# Editing a minibinder against a nucleoplasmin core domain

The target is a nucleoplasmin core domain-containing protein from Euteleostomi.

Target sequence: MDLSLSPSVSDTVCVLWGCELNDTQRKAVFEIAEDLLEHQFFIRTMCLSADASKEMHVVEVQDRVGECCKPVPIATLHPMCQPMVSFSGFELIPPVTFNLRSGQGPLFISGQHLTLVYEEEEEEEKEEVFSSTPPLGK

Starting binder sequence: NELIEIIRPVIAEKLRAIEFFKSYMRYLRRAPSAGSRRTRVPIRLLQKLHVLFARQVRMLRARVAELEQ

Predicted structure:
């Protein structure tokens, strides 16, 4: 009883993702299991804890597309002048690695994982396959 | 002013990051796969980061200017 309850056409499932970076956990990885669905990941915020060390913090990111290239400095924060940043429309391709290059944290990262459920191909090809005559050419 | 001395290094690091974004975009545009999705997606990310960091630098510079008055 598998897919009889599948979502309707063009549905998007959104799951929040977050992690903490600090002196003992300087790296975090977002990755997805292979399921043949279309996935998107958007970074949303990076925030220093109220208890963060009073120093400059630098976060680097590397995603699938930049796998063979240098990590990109995506945030430079300091609790006394810029304790957070928000991002709009910043898509990253999993697997995504965040690294706290400098600073002791704690630093929190939040993002959104979207999964797109397709039914448009079902209308053209799956319905024809299921409802068409069985001239399957054996 | 102690806050000014904290802000200036942050500005400097952001400016260094901006130069990295520009250099990396030039590299990607000249690569053998230029124009492909493998180069277009990271170029768009770097463009967005450049705009974002430039705005942050302007805001921090304005704050320094206020503190110096």
């Amino acid at each position: 009883m598998d897919l009889s309850l599948s979502p309707s056409v063009s549905d998007t499932v959104c799951v929040l993702w977050g992690c903490e970076l600090n002196d003992t956990q300087r790296k975090a990885v977002f990755e997805i299991a292979e399921d043949l669905l279309e996935h998107q990941f958007f970074i949303r915020t990076m925030c220093l804890s109220a208890d963060a060390s009073k120093e400059m913090h630098v976060v680097e990111v590397q995603d699938r597309v930049g796998e063979c290239c240098k990590p990109v400095p995506i945030a430079t924060l300091h609790p006394m002048c810029q304790p957070m940043v928000s991002f709009s429309g910043f898509e990253l391709i999993p697997p995504v690695t965040f690294n706290l290059r400098s600073g002791q944290g704690p630093l929190f990262i939040s993002g959104q994982h979207l999964t797109l459920v397709y039914e448009e191909e079902e209308e053209e090809e799956k319905e024809e396959v299921f409802s068409s005559t069985p001239p399957l050419g054996k | 002013n102690e806050l000014i001395e904290i802000i200036r290094p942050v500005i400097a690091e952001k400016l260094r990051a901006i130069e990295f974004f520009k250099s990396y975009m030039r590299y990607l545009r000249r690569a053998p796969s230029a124009g492909s999705r493998r180069t277009r997606v990271p170029i768009r990310l770097l463009q967005k980061l450049h705009v974002l960091f430039a705005r942050q630098v302007r805001m921090l510079r304005a704050r320094v200017a206020e503190l110096e008055q």

Every structure and binding effect described here was computed rather than measured.

## Design 1: A17D and L52Q

Editing the binder with A17D and L52Q was predicted to be beneficial. On helix 1, D17 kept alanine's contact with target P73 and added a hydrogen bond to T76. On helix 2, Q52 still lay against target F87 and F90, while its amide bonded to the S86 backbone. Either new polar contact could have helped. This design became the parent sequence, the best so far and the basis for further edits.

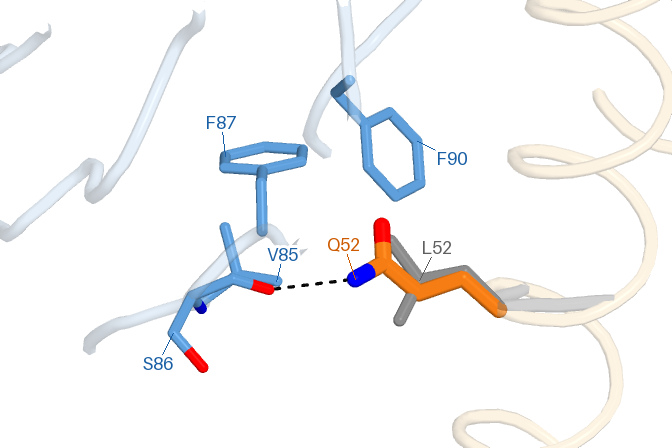
L52Q beside target V85, S86, F87 and F90, with the old side chain gray, the new one orange and target residues blue. Throughout, dashed lines are the polar contacts of just the one model drawn; the description keeps to bonds found in a majority of the models.

## Design 2: E13Q and K14S

The helix 1 edits E13Q and K14S were predicted to be neutral. Q13 stayed against target M56 and T76 but lost the salt bridge to R101, and the short S14 gave up lysine's hydrogen bonds to Q82 and the T76 backbone. New contacts from binder Q56 to that backbone and binder R63 to target C81 may have compensated. The parent sequence was kept.

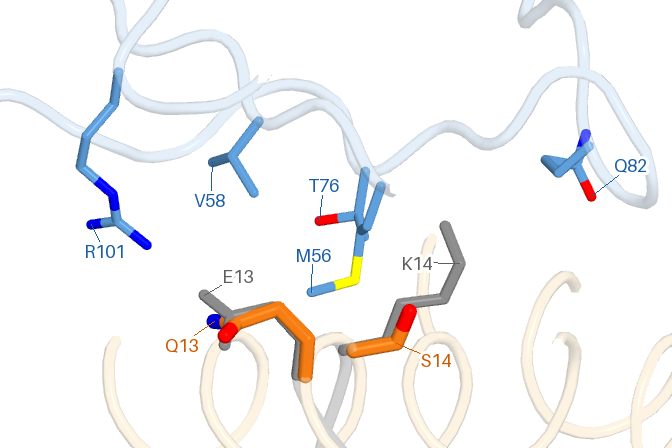
E13Q and K14S with target M56, V58, T76, Q82 and R101.

## Design 3: E13R and L28F

Together, E13R and L28F were computed to be strongly unfavorable and were dropped. R13 packed against target M56, V58 and T76, but put a positive charge near R101, where glutamate had formed a salt bridge. F28, farther along helix 1, only grazed target C69. Charge repulsion was the likelier cause, although neither edit was tested alone.

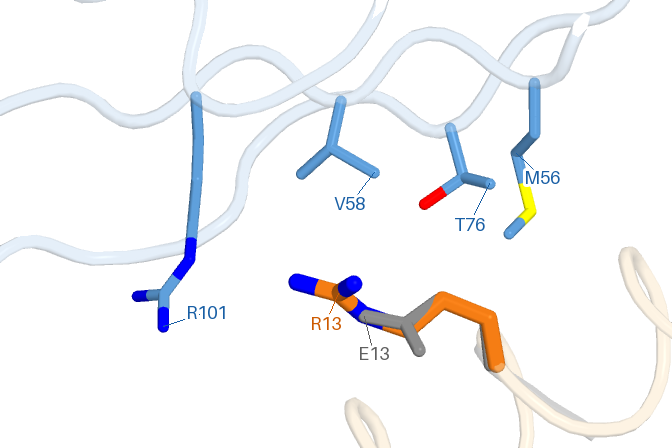
E13R with target M56, V58, T76 and R101.

## Design 4: Q52L and Q56E

Pairing Q52L with Q56E on helix 2 was predicted to be neutral, so the parent sequence stood. Leucine lost the hydrogen bond to the target's S86 backbone but packed against V85, F87 and F90. E56 formed a hydrogen bond to target Q82, which glutamine had scarcely reached. The gains may have balanced the loss, or the S86 bond may have mattered little.

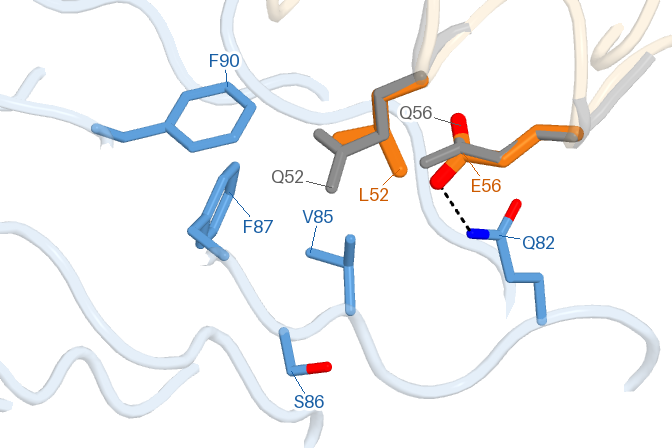
Q52L and Q56E near target Q82, V85, S86, F87 and F90.

## Design 5: R16A and L49D

R16A with L49D was predicted to be severely deleterious, and both were discarded. Binder position 16 had no stable target contact with either side chain. L49, on helix 2, had rested against target I74 and F90, whereas aspartate only brushed that patch. Replacing hydrophobic packing with a charge that prefers water probably accounted for the loss.

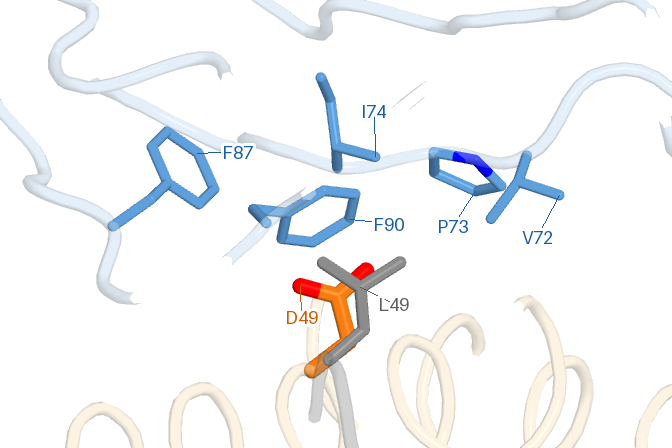
L49D among target V72, P73, I74, F87 and F90.

## Design 6: L3H and Q56H

Introducing L3H and Q56H had a neutral predicted effect. At the start of helix 1, histidine loosened the contact leucine had made with target M80, while H56 settled against target Q82. These changes may have been minor or may have cancelled, and neither was carried forward.

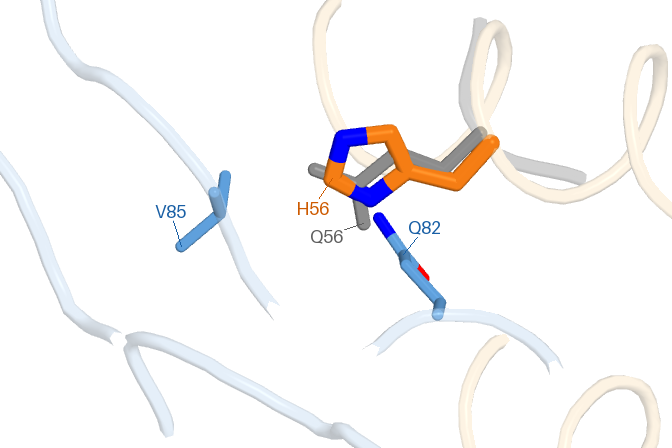
Q56H beside target Q82 and V85.

## Design 7: R16N and F20M

R16N and F20M, both on helix 1, were predicted to be neutral and were not adopted. N16, like arginine, made no lasting target contact. M20 lost phenylalanine's contact with target K70 but still covered the strand residues V72 and P73, suggesting that a flexible hydrophobic side chain could replace the ring.

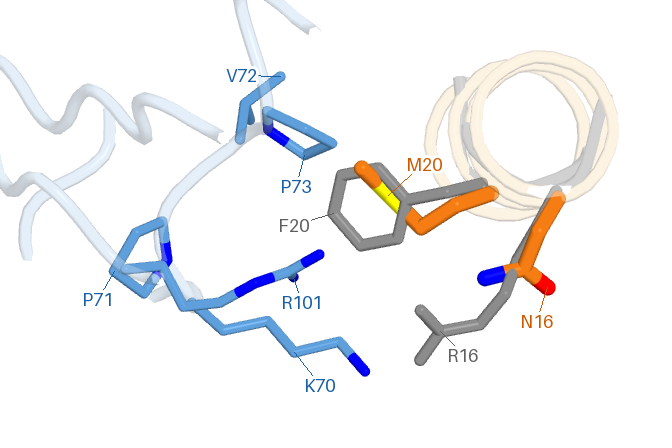
F20M and R16N with target K70, P71, V72, P73 and R101.

## Design 8: V10S and F53V

The combination of V10S and F53V was computed to be highly unfavorable and was rejected. The variant could not be placed reliably on the target, so its contacts were unknown. In the parent sequence, V10 on helix 1 had packed against target M56, H78 and C81, and F53 on helix 2 against I74 and A75. Both edits removed hydrophobic bulk, and either could have undermined the fit.

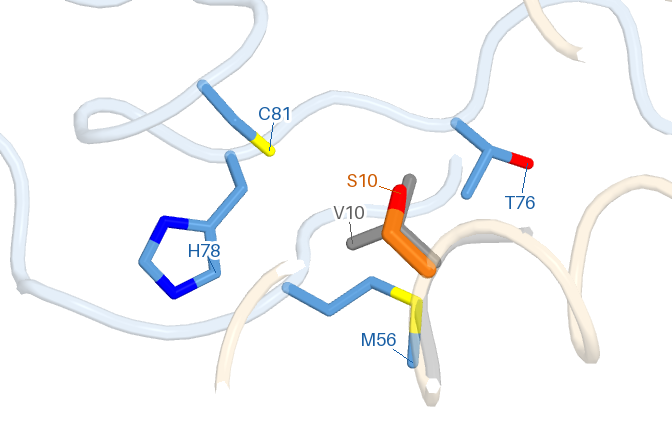
V10S near target M56, T76, H78 and C81, with the variant overlaid on the parent's pose.

## Design 9: Y24F and Q52L

Y24F alongside Q52L was predicted to be strongly deleterious, leaving the parent sequence in place. No dependable binding pose emerged. Y24, on helix 1, had packed against target V72 and hydrogen-bonded to the K70 backbone, a bond that phenylalanine's side chain cannot make. Because Q52L had been tolerated in design 4, the missing hydroxyl was the stronger suspect, though the two losses may have acted together.

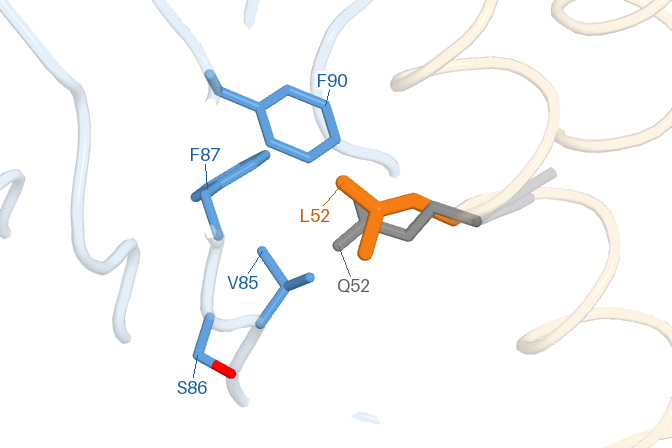
Q52L near target V85, S86, F87 and F90, with the variant superimposed on the parent's pose.

## Design 10: E13D and F20P

E13D and F20P were computed to be very unfavorable and were set aside. D13 preserved the salt bridge to target R101 and added a hydrogen bond to T76. P20, however, lost phenylalanine's packing on target K70 and V72 and hardly reached P73. Proline disrupts helical hydrogen bonding, so a distorted helix 1 was a plausible cause. Contacts shifted on helix 2 as well, where L45 left target L92 and Q52 left F87.

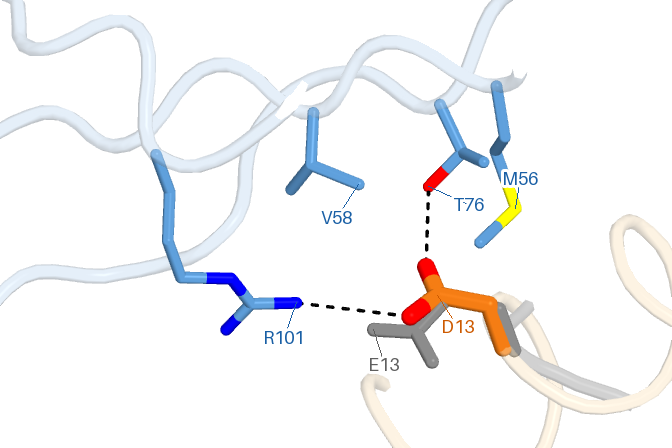
E13D with target M56, V58, T76 and R101.

## Design 11: R37I and V41N

On helix 2, R37I plus V41N was predicted to be sharply deleterious, and neither was retained. Position 37 had no steady target partner before or after. V41 had packed against the target loop residue I93, but the polar N41 only skimmed I93 and E91. Lost hydrophobic contact and asparagine's weak helix preference may have contributed, though the contacts alone did not explain so large a drop.

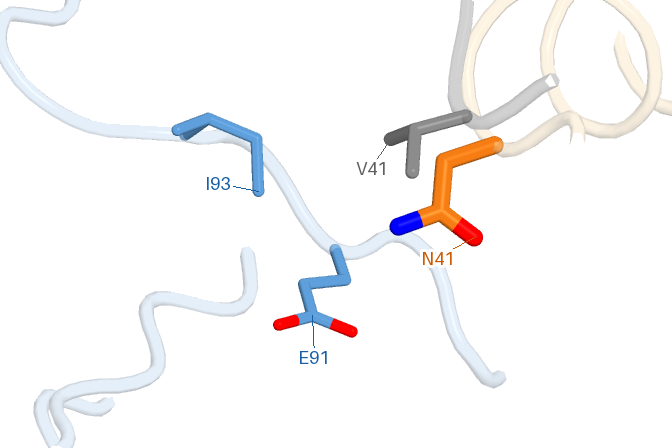
V41N beside target E91 and I93.

## Design 12: F21Y and P42M

F21Y with P42M was computed to be favorable, and this design became the parent sequence. Y21, on helix 1, kept its ring against target V72 and P73, while its hydroxyl bonded to the P73 backbone. M42 only lightly touched target D63 and V72, but removing proline may have regularized helix 2. Nearby, binder R37 gained a salt bridge to target E91, R38 packed against I93 and V41 against E91, although binder V10 lost contact with H78. Either edit could have driven the gain.

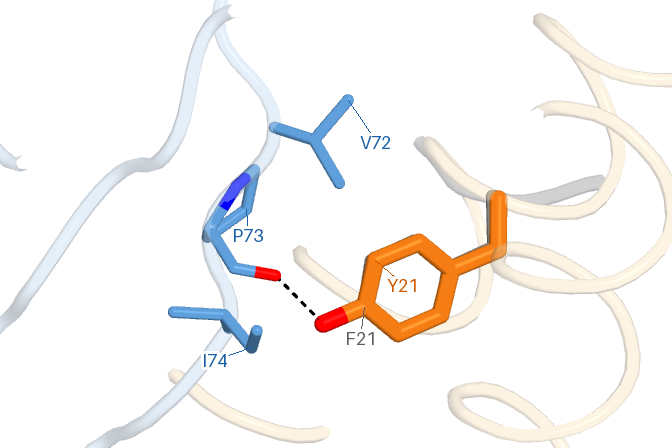
F21Y with target V72, P73 and I74.

## Design 13: Y27H and Q56I

The predicted effect of Y27H and Q56I was neutral, and the parent sequence was retained. H27, on helix 1, lost tyrosine's contact with the target loop residue C68, while I56 packed against target Q82. Binder Y21, Y24 and Q52 also shed some packing. Position 56 had now accepted acidic, aromatic and aliphatic replacements, suggesting little selectivity there.

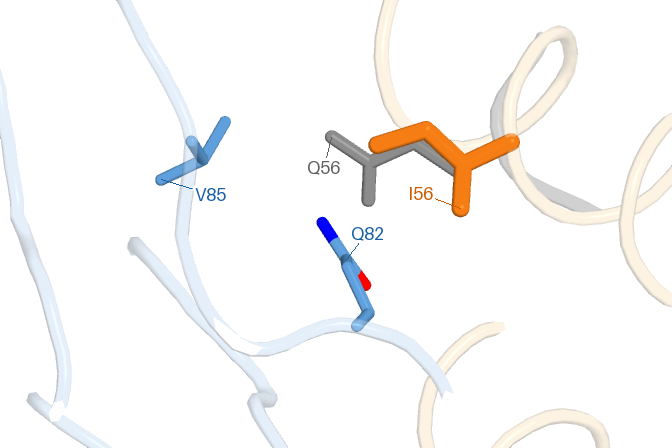
Q56I beside target Q82 and V85.

## Design 14: L3M and K14E

L3M and K14E were also predicted to be neutral and were not kept. M3 covered target M80 as leucine had. Despite its reversed charge, E14 retained the packing on target T76 and the hydrogen bond to Q82, losing the bond to the T76 backbone. Binder D17 and Q52 lost their hydrogen bonds to the target too, hinting that these were not indispensable in this setting.

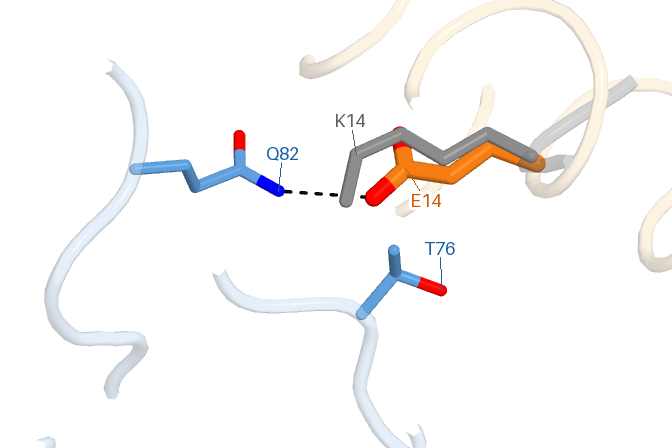
K14E with target T76 and Q82.

## Design 15: Y27P and R37M

Y27P combined with R37M was computed to be unfavorable, so the parent sequence remained. P27 gave up contact with target C68 and placed a proline in helix 1. M37 lost arginine's salt bridge to target E91 and its packing on I93, and binder R38 and V41 also lost contacts with that loop. Since the C68 contact had been expendable in design 13, helix strain or the looser hold on the loop seemed more likely causes.

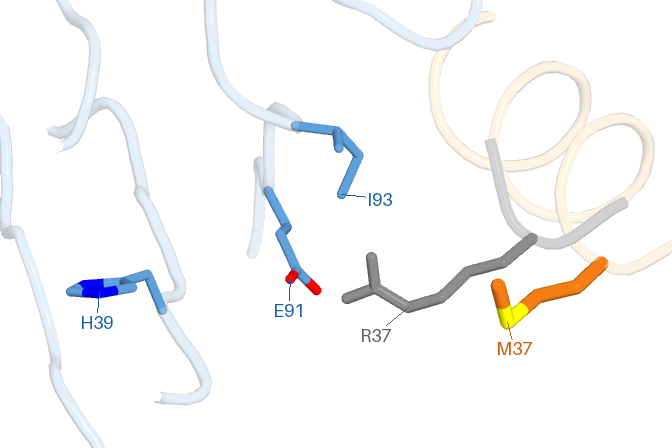
R37M with target H39, E91 and I93.

## Design 16: E13Q and Q52L

Bringing E13Q and Q52L together was predicted to be neutral, and the parent sequence was unchanged. Q13 lost the salt bridge to target R101 and L52 the hydrogen bond to the S86 backbone, but both kept their packing. With no new contacts to compensate, both polar interactions appeared dispensable. This pointed further toward repulsion in design 3 and Y24F in design 9.

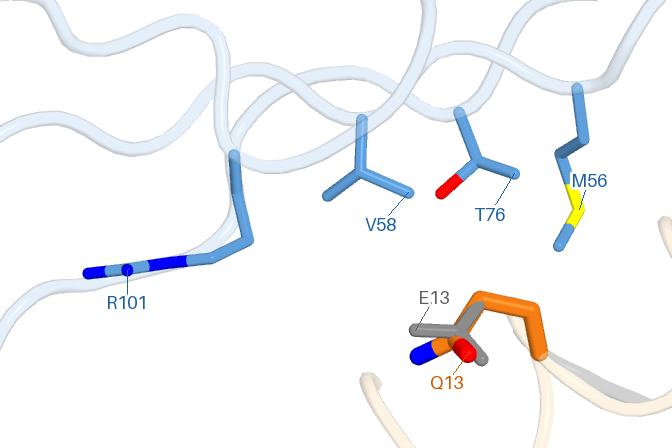
E13Q with target M56, V58, T76 and R101.

## Design 17: L3I and F20M

The conservative edits L3I and F20M were predicted to be neutral and were not adopted. I3 maintained contact with target M80, and M20 matched phenylalanine's contacts with K70, V72 and P73. Both sites apparently accepted hydrophobic side chains of differing shape.

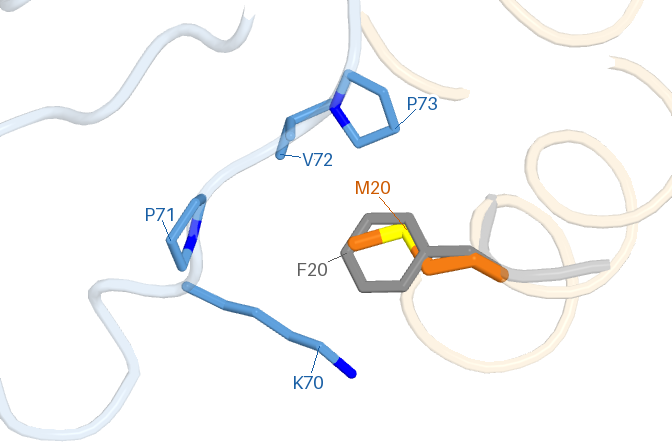
F20M with target K70, P71, V72 and P73.

## What the target wants from a binder

The best sequence was design 12, carrying A17D, F21Y, P42M and L52Q. It had a confidently modelled interface and was computed to be far more favorable than the start.

Final binder sequence: NELIEIIRPVIAEKLRDIEFYKSYMRYLRRAPSAGSRRTRVMIRLLQKLHVQFARQVRMLRARVAELEQ

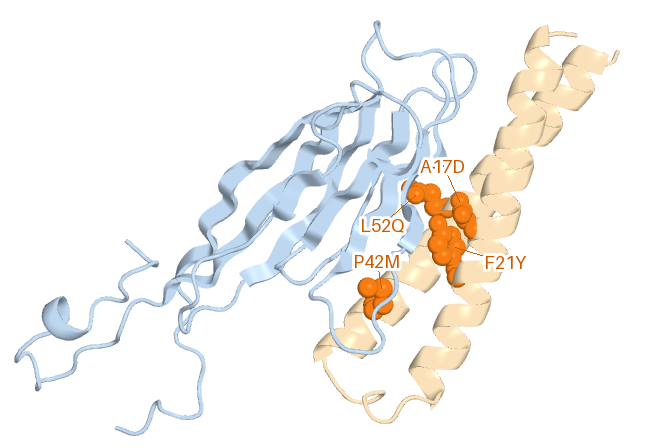
The final complex, with the target pale blue, the binder pale orange and side chains differing from the start as orange spheres.

The predictions favored hydrophobic coverage of the target's V72–A75 strand and its flanking loops. Binder L49 and F53 lay against I74, V10 against M56, and V41 against I93. Designs that made these residues smaller or polar fared much worse, though always with a second edit present. Position 20 accepted phenylalanine or methionine over V72 and P73.

Around that packing, the predictions favored side chains able to hydrogen-bond to the target: tyrosines at binder positions 21 and 24 for backbone groups, and aspartate at 17 for T76. They also favored keeping R37 opposite target E91, with methionine in place of proline at 42. Binder position 13 accepted glutamate or glutamine, position 52 accepted glutamine or leucine, and positions 3, 14 and 56 tolerated varied replacements.

The changes to avoid, as inferred from these paired edits, were a positive charge facing target R101, an acid in the I74 and F90 patch, removal of the binder's Y24 hydroxyl, and new prolines within helix 1.